Q: The target is a urease accessory protein from Umezawaea, possibly a single domain of it.

Target sequence: MIPGLVQSVLLLATRRFTDRRVTVRLGGSDATMRVAEVDCTLGALGMALGQFDDVRLVVEDVEWADRTARRLAVTCRDVHVNPGPTLVAGPVDVELVLASRDLPDVEVGPDGVLRWAFVPLAPSVEDGELWVTTGFLPLRRRIAVPPLPGGLRLTGVTTRPDEVVLTARSELWRERVPLGSLVKLLRPA

Starting minibinder: SSEEELKIFKSVLEAEGWEVPEDEKELREILEKFKENLRQYMIDKTGGNYPPNTPHVVLETEIDGKRVRLLFTIDEDGNVHISAEVVN

Structure prediction before any mutation:
Amino acid sequence: MIPGLVQSVLLLATRRFTDRRVTVRLGGSDATMRVAEVDCTLGALGMALGQFDDVRLVVEDVEWADRTARRLAVTCRDVHVNPGPTLVAGPVDVELVLASRDLPDVEVGPDGVLRWAFVPLAPSVEDGELWVTTGFLPLRRRIAVPPLPGGLRLTGVTTRPDEVVLTARSELWRERVPLGSLVKLLRPA
Amino acid sequence: SSEEELKIFKSVLEAEGWEVPEDEKELREILEKFKENLRQYMIDKTGGNYPPNTPHVVLETEIDGKRVRLLFTIDEDGNVHISAEVVN
Repeated sequence: MIPGLVQSVLLLATRRFTDRRVTVRLGGSDATMRVAEVDCTLGALGMALGQFDDVRLVVEDVEWADRTARRLAVTCRDVHVNPGPTLVAGPVDVELVLASRDLPDVEVGPDGVLRWAFVPLAPSVEDGELWVTTGFLPLRRRIAVPPLPGGLRLTGVTTRPDEVVLTARSELWRERVPLGSLVKLLRPA
Repeated sequence: SSEEELKIFKSVLEAEGWEVPEDEKELREILEKFKENLRQYMIDKTGGNYPPNTPHVVLETEIDGKRVRLLFTIDEDGNVHISAEVVN
């Protein structure tokens, strides 16, 4: 059984690896990252009752699926365990922060403008895909993003100084968790 | 030549993943706008004090398995010319 996104978020958030580089297995691929922030409102008692409420994890210097990202923030809301056992969350929000080196053939500058060949670009998300258009050239192109774990779809794109920010969301997330894995996740440290 | 420039431009757009118009007249209009963008970039960068006929790099891409550099110059009349060179 390959651990799902929510299980991985819970593991990293509960183990308090702040400022440490970790390797986790997500969706069949190894991912490496440095844990920057954790926010978990329930302690060991809530976890023992299978109610985690909201969990937030921020990681930096992400390498996953042969791609890189500056930062990834995952917020899982109303996290709980159902029979099966199944981890359930709804919604799951993801924010992915990319620098120029993380983008194929485009760059984002200190002015917060995306460019290709010195041409300013307007990014947009259409049907879960990232697109760019040129303002005064009638050209359009899809930008490849790392594969998202099942259930997540891109919802938006914004730019800011030196960064592109992608957002993705799953309204309802379910993943099966082997009982042994669930016991390990819920055990007191 | 103008035909060589259009071929180079089309190949670079395709290599970079852009949706390229099939209509040659439309593609020439896009190339003209691209050239104006390059001219304006150089004017803004230098305050209008650029030496003529000096090659500048636009980008580097891969065409048919080779690294290719897209270059431009601005001649003494202010016309933009593009070219390509293979990078070893």

A: All structures and outcomes here are computed predictions, and none is an experimental measurement.

Q: The first mutant is G17D, in a binder loop where the glycine only grazes the target's R141. What happens?

A: The prediction is essentially unchanged, so the starting sequence remains the working design. Aspartate could in principle pair with arginine, but it stays at the fringe of R141 and forms no salt bridge.

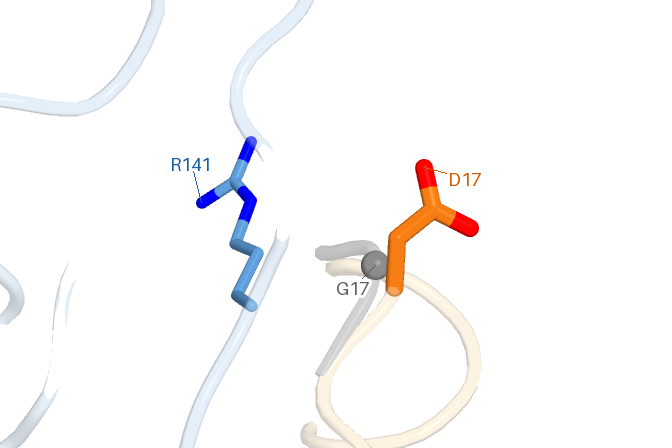
G17D is shown by the target's R141, with the old side chain in gray, the new one in orange and target residues in blue. Only one of the repeated predictions is pictured each time, with dashes for its possible hydrogen bonds; some don't hold up in repeat predictions, and the text doesn't count them.

Q: What about W18M/E19Q, in the same loop? The binder's W18 lies against the target's W116, L121, V132, T134, L139, R140 and R141. Its neighbor E19 makes a salt bridge and a backbone-to-backbone hydrogen bond with R140.

A: This mutant is predicted to bind far worse, and the calculation cannot place it reliably. Methionine probably cannot cover the surface that the broad tryptophan ring does, though this pair cannot separate that loss from the loss of charge.

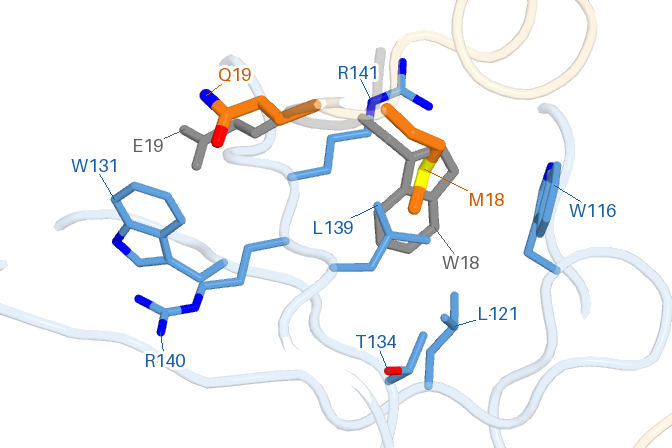
W18M/E19Q is shown with target residues W116, L121, W131, T134, L139, R140 and R141.

Q: And E19Q/L59V? The glutamate again is the one paired with the target's R140, while L59, on the binder's first strand, touches the target's W116.

A: It comes out about level and is not kept. Q19 loses the salt bridge but retains the backbone hydrogen bond, and V59 contacts the target's W116 and A117. The charge seems dispensable, which points to W18M as the main problem in the previous mutant.

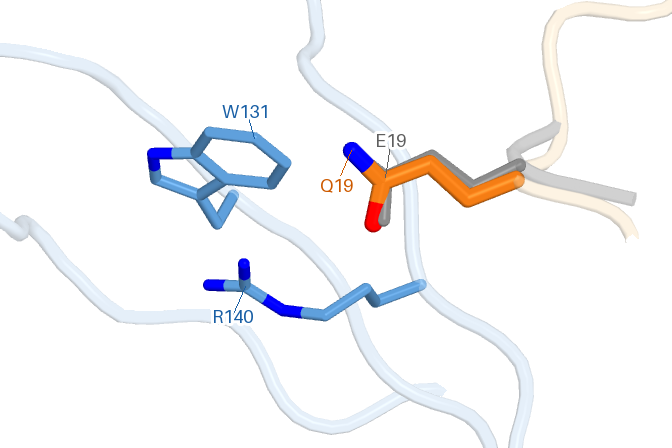
E19Q is shown with the target's W131 and R140.

Q: P21A replaces a binder loop proline that only brushes the target's L139. How does it fare?

A: It falls behind in the prediction. Alanine makes no lasting target contact, and farther away, the binder's F34 and L38 lose touch with the target's L137 and F118, respectively. Proline restricts the backbone, so it may help position the loop and the helix that follows.

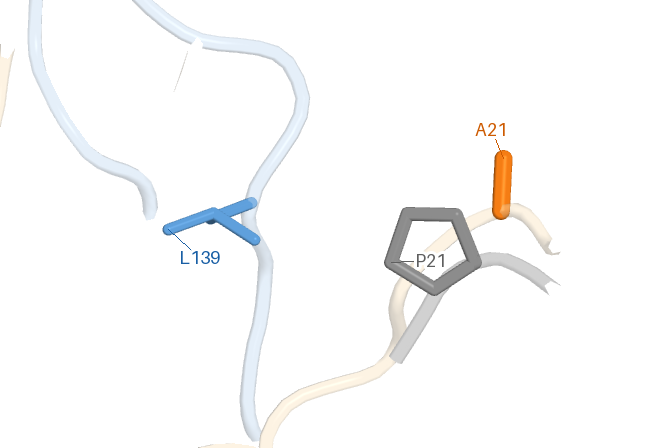
P21A is shown beside the target's L139.

Q: E16Q is on the binder's first helix. The glutamate rests against the target's D105 and W116, hydrogen-bonds to W116, and has a backbone hydrogen bond with R141. What is the result?

A: The calculation favors it, and it becomes the working design. Q16 keeps both hydrogen bonds and the contact with D105. The likely gain is electrostatic: glutamate puts a negative charge beside a negative aspartate, whereas glutamine offers nearly the same shape without the repulsion.

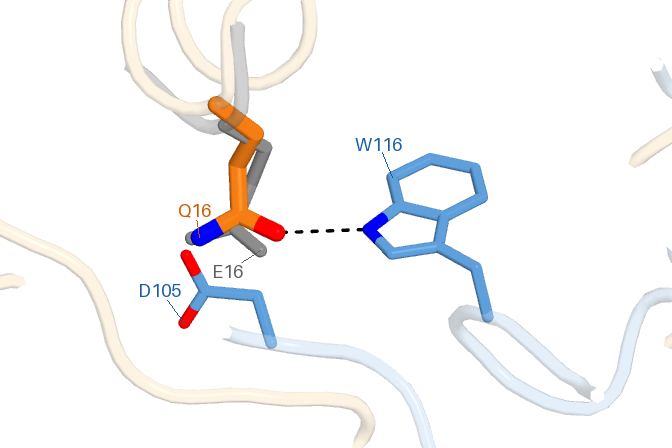
E16Q is shown with the target's D105 and W116.

Q: With Q16 in place, what does V58F do? This valine, on the binder's first strand, meets the target's A117 and F118.

A: It makes little difference to the prediction and is left out. F58 touches F118 but not A117, and the binder's N37 loses contact with the target's V119. The larger ring seems to fit without adding useful packing.

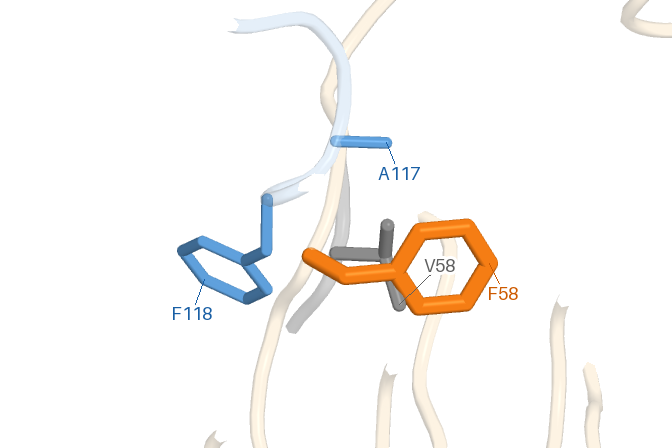
V58F is shown with the target's A117 and F118.

Q: Next door, L59F replaces the binder leucine that leans on the target's W116. How does that compare?

A: The two are roughly tied in the calculation, so leucine stays. F59 reaches both W116 and A117, and the binder's T61 gains a hydrogen bond to the target's D105. However, the binder's F34 trades the target's A117 and V119 for F118, and its K33 leaves the target's F136. The gains and losses may cancel.

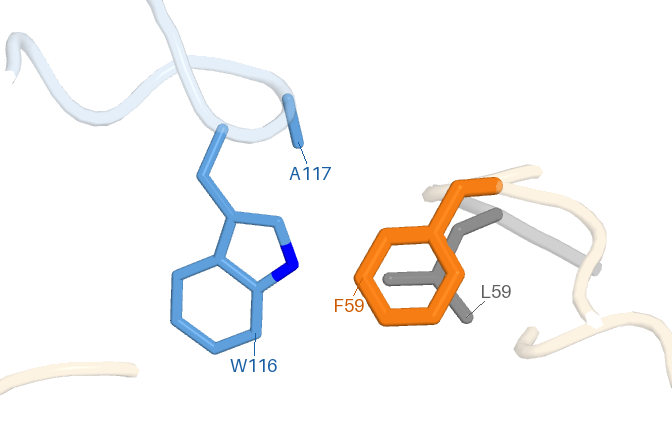
L59F is shown with the target's W116 and A117.

Q: L13F/I30M changes both binder helices. L13 sits against the target's W116 and L139, and I30 against L137, P138 and L139. What is predicted?

A: Much worse binding is predicted. F13 keeps the same partners, while M30 loses P138. Other contacts shift too, with the binder's Q16 leaving the target's D105 and its F34 leaving W116. A bulkier residue at position 13 may disturb a close fit, but either change could be responsible.

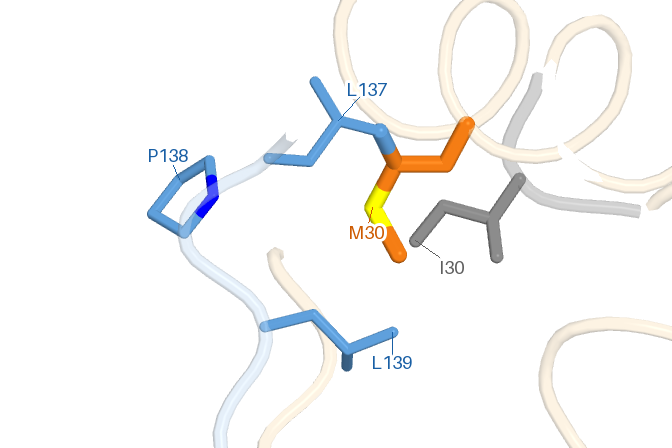
I30M is shown with the target's L137, P138 and L139.

Q: W18I alters only the binder tryptophan that spans the target's surface from W116 to L139, R140 and R141. What follows?

A: It is strongly disfavored, and no dependable bound arrangement emerges from the calculation. Isoleucine is hydrophobic, but short and branched. This single change suggests that the site needs the reach and flat face of tryptophan.

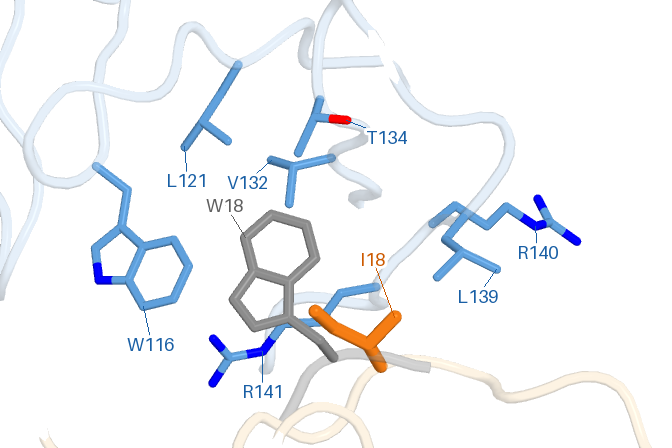
W18I is shown with target residues W116, L121, V132, T134, L139, R140 and R141.

Q: How about L13Y, at the binder leucine lying against the target's W116 and L139?

A: This one comes out far behind in the prediction, with its position on the target uncertain. Tyrosine brings a large ring and a hydroxyl to a nonpolar contact. Both mutants with an aromatic residue here fare badly, which suggests limited room.

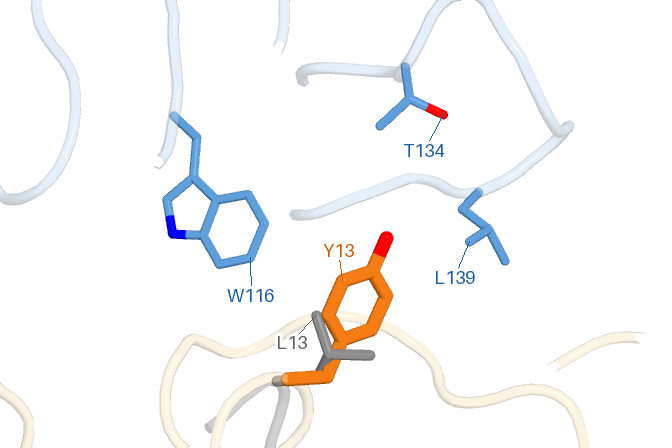
L13Y is shown with the target's W116, T134 and L139.

Q: K33R is on the binder's second helix, where the lysine lies along the target's F136 and L137. Does it matter?

A: The calculation has no real preference, and lysine is retained. R33 touches F136 and hydrogen-bonds to its backbone, but loses L137, while the binder's I30 loses the target's P138. The added hydrogen bond may only offset the lost packing.

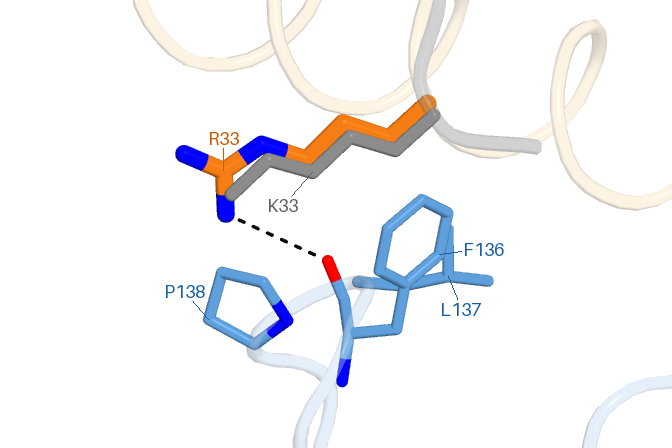
K33R is shown with the target's F136, L137 and P138.

Q: W18P/L59E replaces two binder residues that touch the target's W116, with W18 also reaching the patch around L139. Where does it land?

A: It lands far behind, and the prediction settles on no trustworthy complex. Proline removes the large ring and constrains the loop, while glutamate introduces charge at a hydrophobic contact. Losing tryptophan could be enough, given W18I, so the cost of L59E is unknown.

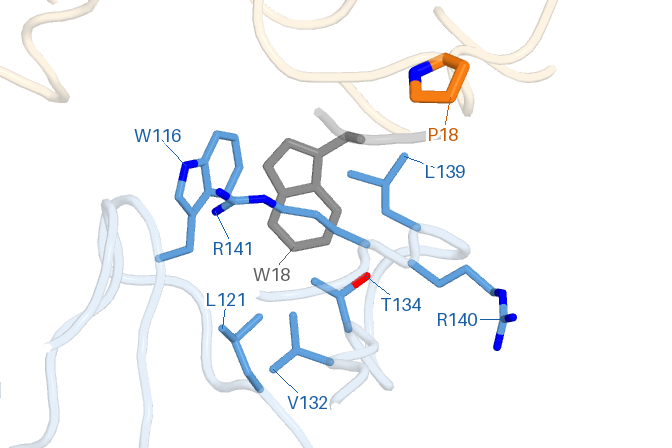
W18P is overlaid on the earlier design's pose, with target residues W116, L121, V132, T134, L139, R140 and R141.

Q: Consider N37Q/L38F, on the binder's second helix. N37 hydrogen-bonds to the backbone of the target's F118 and touches V119 and F136, while L38 contacts F118. What happens?

A: This mutant is predicted to bind better, and both changes join Q16 in the working design. Q37 gives up the hydrogen bond but lies against F118, V119 and F136, and F38 meets F118. The binder's F34 also gains F118 and its E19 gains the target's W131, although its F34 and V58 lose A117. Fuller enclosure of the F118 ring is a plausible reason, but neither change can take the credit alone.

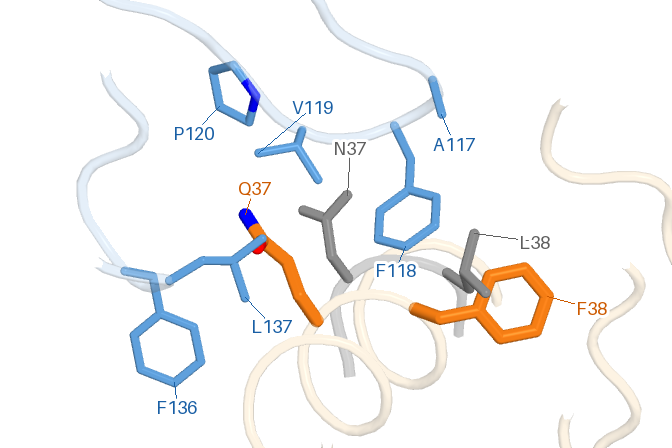
N37Q/L38F is shown with target residues A117, F118, V119, P120, F136 and L137.

Q: F38S now puts serine in place of the binder phenylalanine that faces the target's F118. What is the effect?

A: The calculation disfavors it, so F38 stays. Serine still touches F118, but the binder's F34 and Q37 no longer do. A small polar side chain apparently cannot sustain the cluster around that ring.

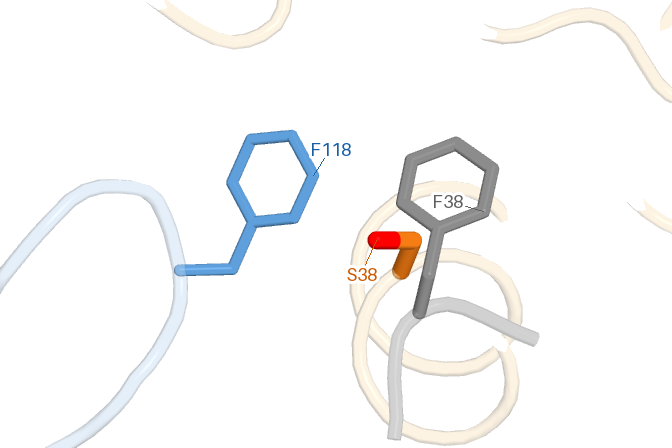
F38S is shown with the target's F118.

Q: What about Q16E? The binder's glutamine touches the target's D105 and has hydrogen bonds with W116 and, through the backbone, R141.

A: Predicted binding is worse, and glutamine is kept. E16 preserves both hydrogen bonds but brings negative charge back beside D105. The same preference appears in two backgrounds, supporting repulsion as the explanation.

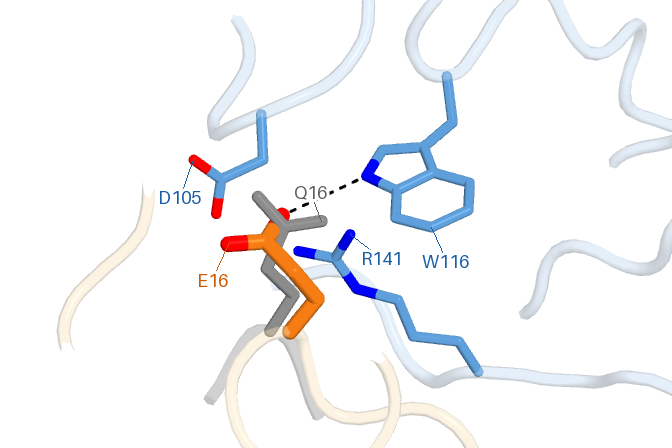
Q16E is shown with the target's D105, W116 and R141.

Q: In F38L/E60A, the binder's F38 starts against the target's F118, and its strand residue E60 has only a glancing contact with the target's D105. How does the pair do?

A: It trails the working design in the prediction and is dropped. L38 still touches F118, while A60 has no steady target contact. The binder's F34 and Q37 lose F118, and its F34 and V58 return to the target's A117. The loss around F118 echoes F38S and suggests that the aromatic ring matters, although E60A may contribute.

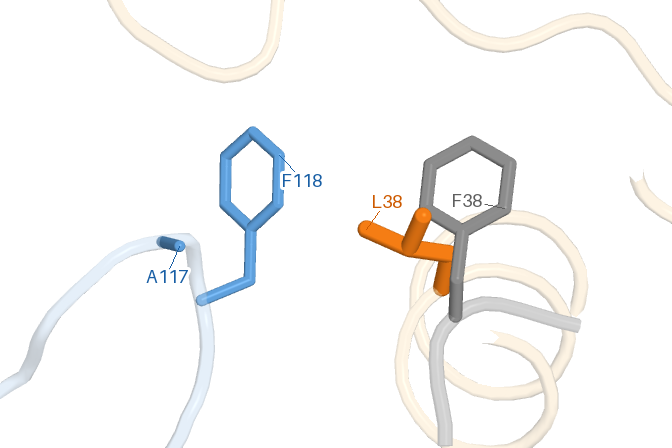
F38L is shown with the target's A117 and F118.

Q: And Q37V/V58R? The binder's Q37 contacts the target's F118, V119 and F136, and its V58 contacts F118.

A: The pair is disfavored by the calculation and is not adopted. V37 keeps F118 and F136 but misses V119, and R58 still touches F118. The binder's F72 gains F118, while its K33 loses F136. Valine may be too short and is less suited to a helix, and arginine adds charge beside a nonpolar ring. Their effects cannot be separated.

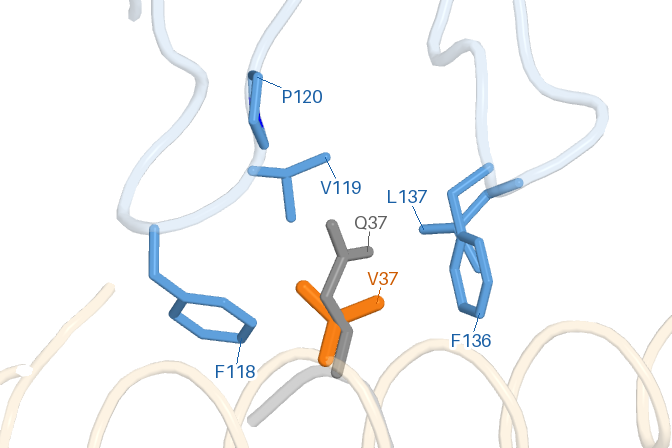
Q37V is shown with target residues F118, V119, P120, F136 and L137.

Q: Which design is best overall?

A: The one carrying E16Q/N37Q/L38F. It comes out far ahead of the start in the prediction, with a confidently modelled interface.

Final sequence: SSEEELKIFKSVLEAQGWEVPEDEKELREILEKFKEQFRQYMIDKTGGNYPPNTPHVVLETEIDGKRVRLLFTIDEDGNVHISAEVVN

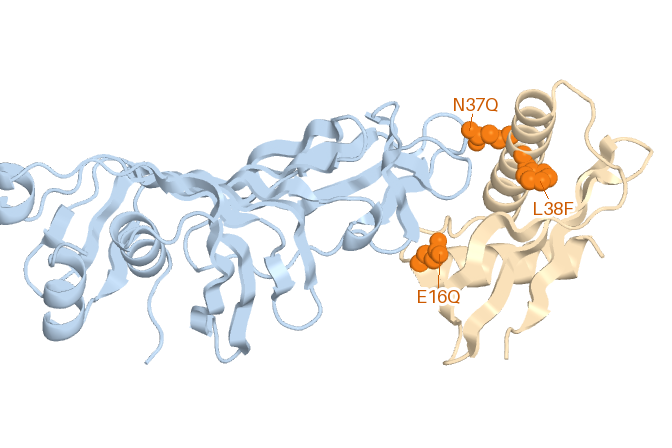
The final complex shows the target in pale blue, the binder in pale orange and side chains that differ from the start as orange spheres.

Q: What does this target want from a binder?

A: The predictions favor covering two neighboring, largely hydrophobic patches. Around the target's W116 and L139, they favor tryptophan at binder position 18 and leucine at 13, supported by I30 and L59. Around the target's F118, they favor an aromatic residue at binder position 38, with F34, Q37, Y41 and V58 completing the cluster.

At the edge, the calculation prefers neutral glutamine at binder position 16, which hydrogen-bonds to the target's W116 without repelling D105. The backbone hydrogen bond from binder position 19 to the target's R140 persists without the salt bridge, and that charge appears optional. Binder positions 17, 33, 58 and 59 tolerate some changes with no predicted gain.

On the binder, the predictions argue against shrinking W18 or F38, placing an aromatic ring at 13, putting negative charge at 16, or replacing P21, which seems to matter despite its slight contact with the target.